Replacements in a Minibinder Against the HSDR_N Domain

The target is the N terminus of a type I restriction enzyme R protein (HSDR_N) from Bacteroidota.

Target sequence: MQDEFIIEKIENSLKSLIEKDYWLIEKDLSEQSICHKLALYIQNEFNGYDLDIDCEYNGDITRDNERKSISILKSELKALKLLKEKEENDLEKEYTNRAVFPDIIIHKRGSLKYNLCIIEVKKSSSNIPFVYDDLKLKSYTSEDYDNNLDYQIGVFVKIIVGTKPSYTLKYYKHGQEMNIPN

Starting minibinder, the first reference: MSRRERERQREIRRLAAEAEALGDLIERRRREGRERGESPAERARRWAEDEEIKAEIPRLYARIGALK

The predicted pose of the binder on its target:
């Protein structure tokens, strides 16, 4: 299955969300409610595949009793005012690990070998800076062995809430934002 | 369990084992590339070669889904 096929299914899912659940987006309902509906449309697009679509999944099968995490440069977190005091006080490390709860993933449970797609969703009404989602999606799609994630495609979805519901998308591969031809 | 059902379950297991083996190959190629100190150009070539392997795994899961 090529990247273009996965991208097409994600875009079809978002079109369905806007068309069939317009009211949710117009009324600015919770990101969790929107993600739940989006995951159902993604499940429908992958109908006939033996794959798992999970929300807020934090299992890491490579580390007993551990959660998914990413390594982030402390200077980047400090610039965003997100660096914790204990992390700042550890002068021997440039990087810190942060637990992550990906909004939606397309994978096979119990395996690292089938990490197809990972999605972060934000509403246009959110005040959380995009740059943190950008860092997460670069790490999710990197073959950096420290995180054990290496998703084939990462997606940032911005849901435009209010009177003209819509969305924008950014795609990630190999630890970088993809340039998608028009 | 009928003969058709046994044959179907055997095919499902065969396809799943094939998907697992492709995943193992990709991981091995990544590890070996790192150990020999791949240049950026060498890494890009490995990524291009691995794209067809990575794309095949969802196709195997589609075939499994069709049998279930």
């Amino acid at each position: 299955m090529q990247d273009e096929f996965i991208i097409e299914k994600i875009e079809n899912s978002l079109k369905s969300l806007i068309e069939k659940d317009y009211w949710l987006i117009e009324k600015d309902l919770s990101e969790q409610s929107i993600c739940h509906k989006l995951a159902l449309y993604i499940q429908n697009e992958f109908n006939g595949y033996d794959l798992d679509i999970d929300c807020e999944y934090n299992g890491d099968i490579t580390r007993d009793n551990e959660r998914k995490s990413i390594s982030i440069l402390k200077s980047e977190l400090k610039a965003l005012k997100l660096l914790k005091e204990k992390e700042e006080n550890d002068l021997e490390k440039e990087y810190t690990n942060r637990a992550v709860f990906p909004d939606i993933i397309i994978h096979k449970r119990g395996s690292l070998k089938y990490n197809l797609c990972i999605i972060e969703v934000k509403k246009s009404s959110s005040n959380i800076p995009f740059v943190y989602d950008d860092l997460k999606l670069k790490s999710y799609t990197s073959e950096d062995y420290d995180n054990n994630l290496d998703y084939q495609i990462g997606v940032f979805v911005k849901i435009i809430v209010g009177t003209k519901p819509s969305y924008t998308l950014k795609y990630y591969k190999h630890g970088q934002e993809m340039n998608i031809p028009n | 369990m009928s003969r058709r059902e046994r044959e179907r379950q055997r095919e499902i297991r065969r396809l799943a084992a094939e998907a697992e083996a492709l995943g193992d190959l990709i991981e091995r190629r990544r590890r070996e590339g790192r150990e020999r100190g791949e240049s950026p150009a060498e890494r890009a070539r490995r990524w291009a070669e691995d794209e067809e392997i990575k794309a095949e795994i969802p196709r195997l899961y589609a075939r499994i889904g069709a049998l279930k």

All structures and binding outcomes described here are computed predictions, not measurements.

1. Q: What happens with E20->Q/G65->R, one replacement in each binder helix? A: Predicted binding is reduced, and the mutant has no reliable placement on the target. In the reference, E20 rests against target K113, while G65 grazes target G48 and D50. Losing a negative charge beside lysine could hurt, as could crowding a large arginine into glycine's place, but their effects cannot be separated.

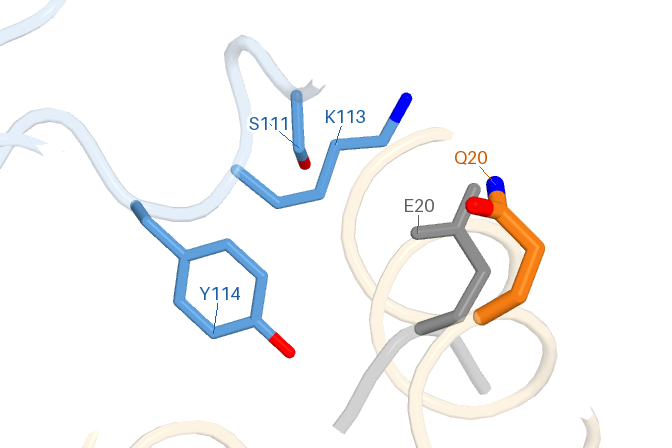
E20->Q with target S111, K113 and Y114, showing the old side chain in gray, the new one in orange and target residues in blue. Only one of the repeated predictions is pictured each time, with dashes for its possible hydrogen bonds; the text counts only contacts that most of the models share.

2. Q: How does R30->I, in the first helix, fare? A: The modelled interface deteriorates. R30 lies against target E143 and D150 and forms salt bridges with them. Isoleucine has neither the charge nor the reach for this, which probably explains why no dependable complex emerges.

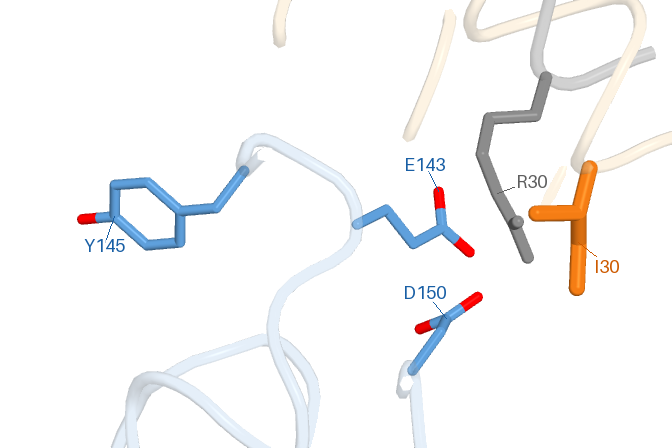
R30->I with target E143, Y145 and D150.

3. Q: What about I57->K, in the second helix? A: Predicted binding is essentially unchanged. Like isoleucine, lysine lies against target Y114, presumably through its hydrocarbon stem, and it adds a hydrogen bond to the backbone of target K113. Nearby contacts shift without net benefit, so the reference stays.

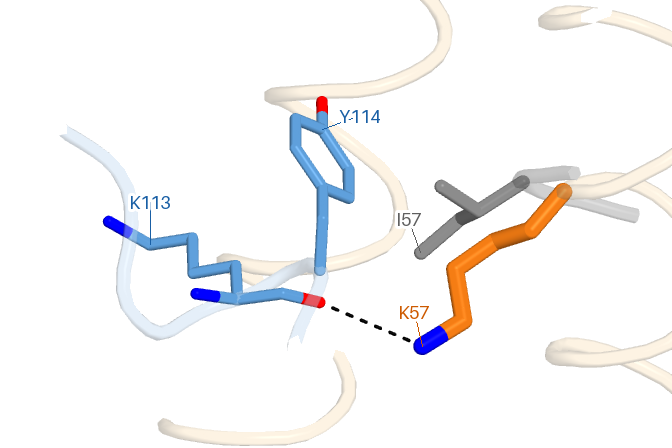
I57->K with target K113 and Y114.

4. Q: Does A55->G, in the same helix, matter? A: The modelled interface holds about steady. Alanine only brushes target M1 and Q2, and glycine still brushes Q2. The methyl group seems to contribute little, and the replacement is not kept.

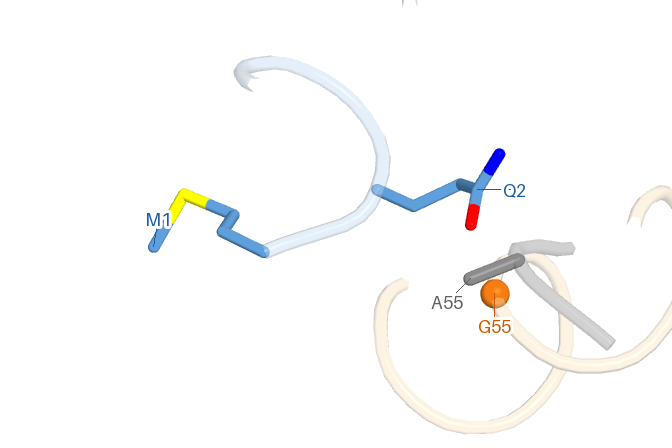
A55->G with target M1 and Q2.

5. Q: What does the charge reversal R59->D do further along the second helix? A: It leaves predicted binding about the same. Neither residue makes a lasting contact with the target, which may be why either charge is acceptable. The reference keeps R59.

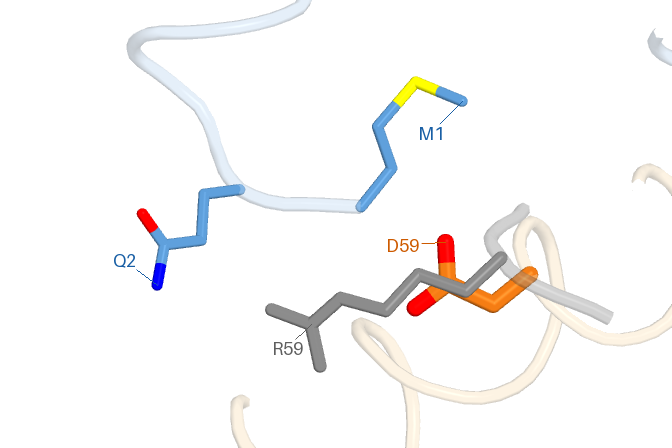
R59->D with target M1 and Q2.

6. Q: And R31->G, in the first helix? A: Predicted binding is practically unchanged, and the replacement is set aside. Unlike its neighbor R30, R31 does not steadily engage the target, and neither does glycine. An arginine's value evidently depends on what it can reach.

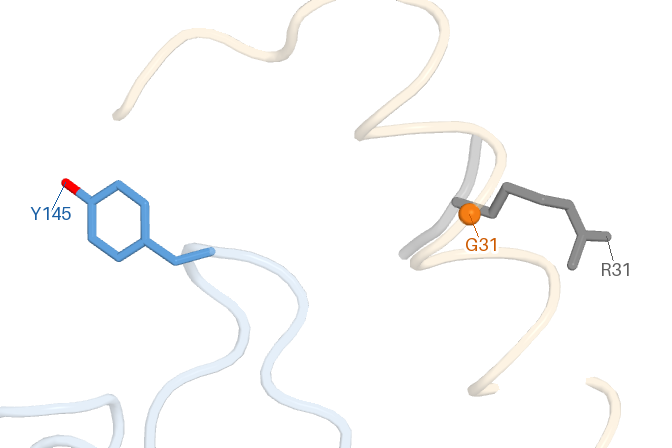
R31->G with target Y145.

7. Q: What follows from R34->M, a turn further on? A: Predicted binding is reduced, and the mutant finds no convincing position on the target. R34 only skims target Y145, so its contacts do not explain the loss. Its positive charge may help near the target's acidic loop around E143.

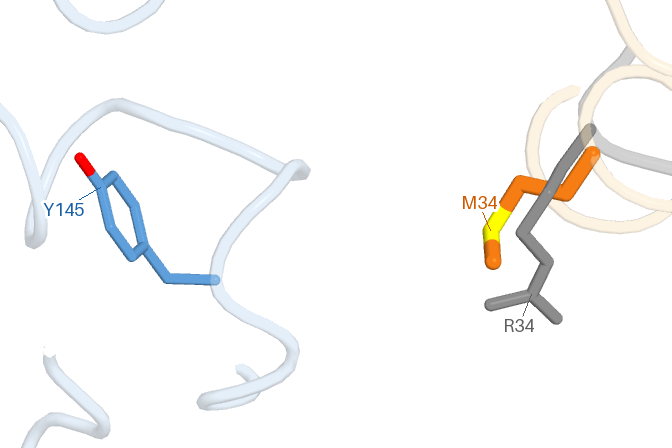
R34->M with target Y145.

8. Q: How does the second helix take W47->H? A: The modelled interface deteriorates, leaving the binding arrangement uncertain. W47 hydrogen-bonds to target E143 and lies against both E143 and H174. Histidine can also donate a hydrogen bond, but its smaller ring probably cannot span the same surface.

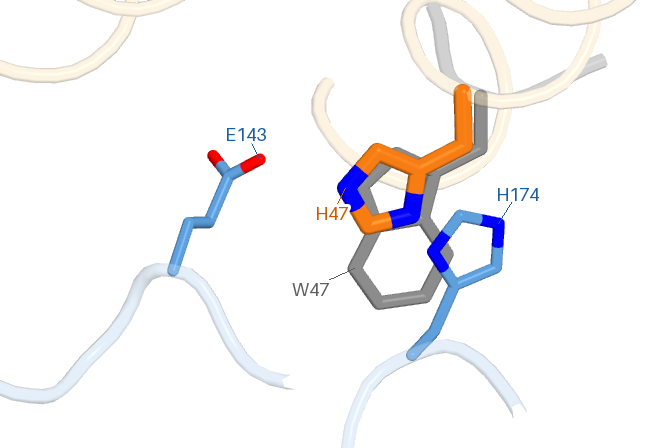
W47->H with target E143 and H174.

9. Q: What is the result of R30->H? A: Predicted binding is reduced, again without a trustworthy complex. Histidine is shorter than arginine and mostly neutral, so it is a poor partner for target E143 and D150. Together with the isoleucine mutant, this suggests that position 30 needs a long, positive side chain.

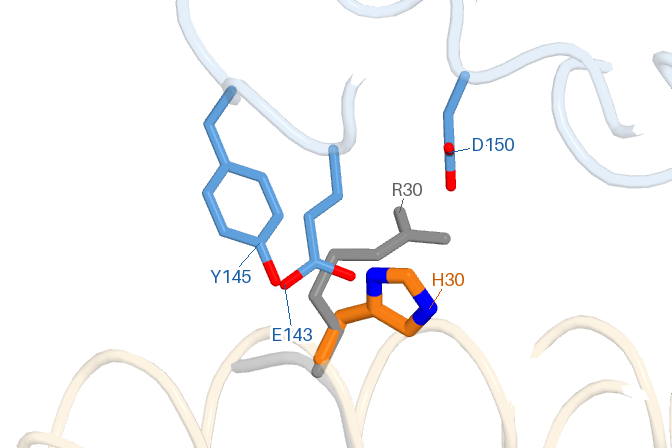
R30->H, laid onto the earlier design's pose, with target E143, Y145 and D150.

10. Q: What comes of shortening a second-helix acid with E51->D? A: Predicted binding is improved, and this mutant becomes the reference. E51 forms a salt bridge with target K173 but also approaches the like-charged target D3. Aspartate keeps the bridge, no longer sits near D3, and hydrogen-bonds to target H174. Elsewhere, binder E20 gains a hydrogen bond to target S111, and binder E27 a salt bridge with target K113. The shorter acid plausibly preserves attraction while easing repulsion.

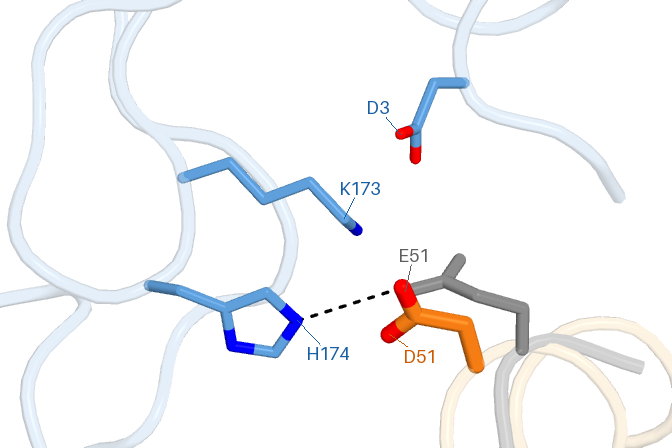
E51->D with target D3, K173 and H174.

11. Q: What does P58->H do within the second helix? A: The modelled interface is little changed, so the reference stands. Proline sits against target M1 and Y114, whereas histidine makes only glancing contact with target M1, Y49 and L116. Removing proline should suit a helix, but looser packing may cancel any benefit.

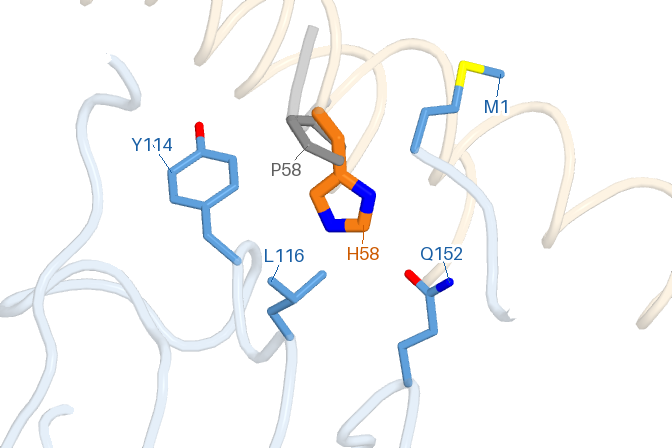
P58->H with target M1, Y114, L116 and Q152.

12. Q: How does the second-helix pair D50->K/R59->E fare? A: The modelled interface improves, and both replacements join E51->D in the reference. Binder D50 has no stable partner, but K50 forms salt bridges with target E143 and D150. Position 59 stays peripheral, grazing target M1 before and M1 and Y49 after. Binder R30 and K54 gain hydrogen bonds to the target backbone at E143 and D150, respectively, while binder R43 loses its salt bridge with target D144. Turning an acid into a base beside an acidic patch is a plausible explanation, but neither replacement is tested alone.

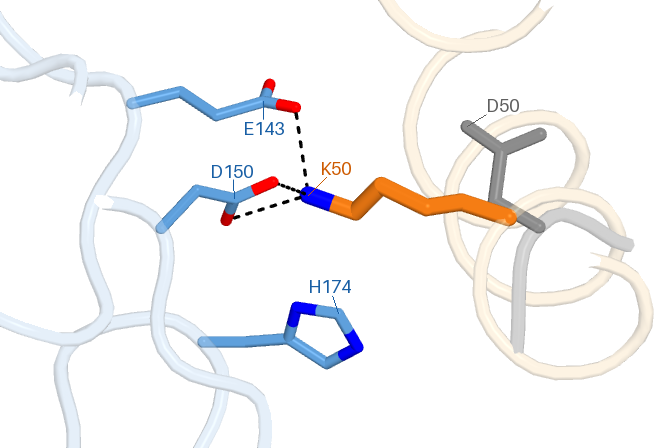
D50->K with target E143, D150 and H174.

13. Q: What is the effect of A62->V, late in the second helix? A: Predicted binding is reduced. Both residues rest on target Y49, so the contacts offer no clear reason. Valine's branched side chain may fit awkwardly, and it favors helices less than alanine does. A62 stays.

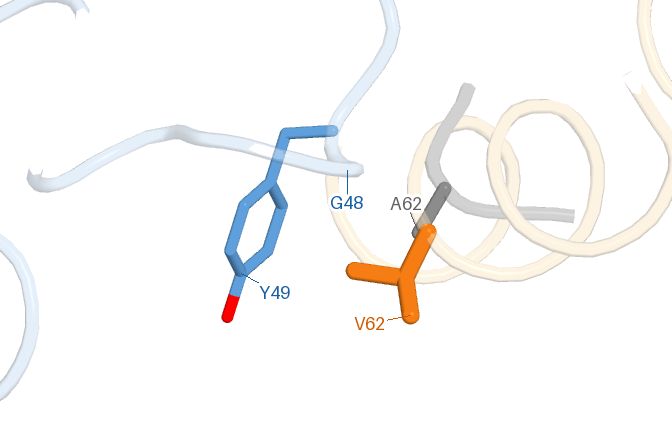
A62->V with target G48 and Y49.

14. Q: What happens with P58->L? A: Predicted binding is greatly improved, making this mutant the reference. Where proline meets target M1 and Y114, leucine nestles against target Q2, F5 and Y49. Binder K54 now lies against target Y114 and forms a backbone hydrogen bond with it, and binder K50 settles against target D150. Leucine probably supplies a well-shaped nonpolar surface for the aromatic rings. Removing proline seems insufficient by itself, since histidine brings no gain in the earlier reference.

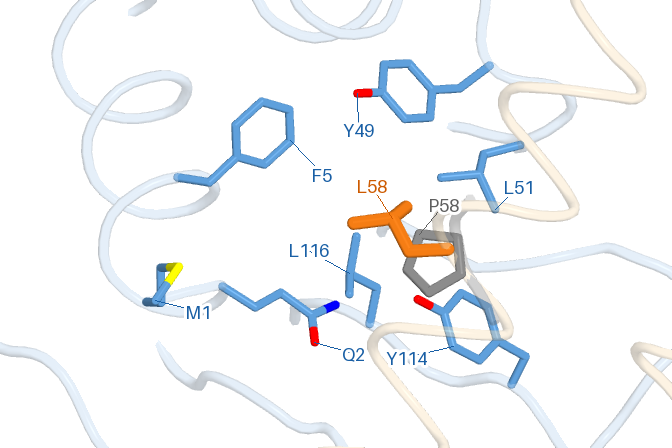
P58->L with target M1, Q2, F5, Y49, L51, Y114 and L116.

15. Q: And L58->N, at the same position? A: The modelled interface deteriorates sharply, and L58 is retained. Asparagine gives up the packing on target Q2, F5 and Y49. It instead lies against target M1 and Y114 and hydrogen-bonds to target Q152 and the M1 backbone. Binder K54 loses its backbone bond to target Y114, and binder A55 shifts from target Q2 to M1. The new polar contacts apparently cannot make up for leucine's hydrophobic fit.

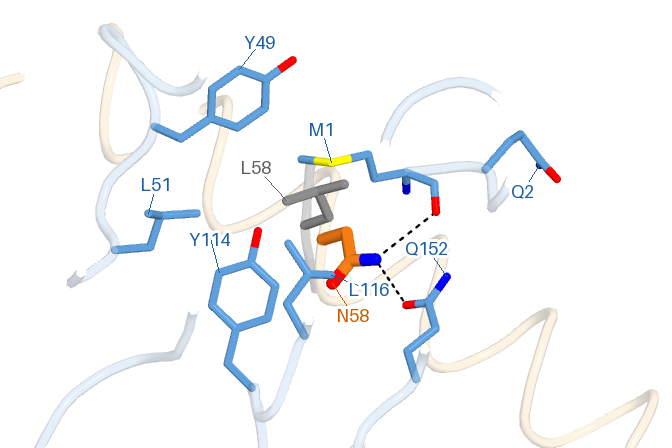
L58->N with target M1, Q2, Y49, L51, Y114, L116 and Q152.

The best design is mutant 14, carrying D50->K/E51->D/P58->L/R59->E. Its modelled interface is confidently placed, and its predicted binding is greatly improved over the start.

Final sequence: MSRRERERQREIRRLAAEAEALGDLIERRRREGRERGESPAERARRWAEKDEIKAEILELYARIGALK

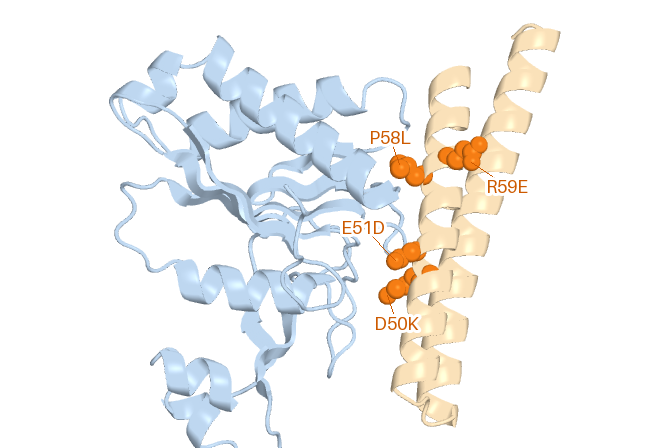
The final complex, with the target in pale blue, the binder in pale orange and side chains that differ from the start as orange spheres.

What does this target want from a binder? The predictions favor long, positive side chains facing target E143 and D150, supplied by binder R30, R46, K50 and K54. They also favor R34, which in the final model hydrogen-bonds to the target backbone at E143 and Y145, and the broad ring of W47 against target E143 and H174. A short acid at binder position 51 suits target K173 while avoiding target D3, and binder E20 and D24 complement target K113.

For packing, the predictions favor leucine at binder position 58, against target F5 and Y49, and a small alanine at 62. Binder Y61, never varied, lies against target D50, L51, K108 and Y114. Positions 31, 55, 57 and 59 tolerate the replacements tried. The changes to avoid are removing arginine at 30 or 34, shrinking the ring at 47, adding branched bulk at 62, and trading leucine at 58 for a small polar residue.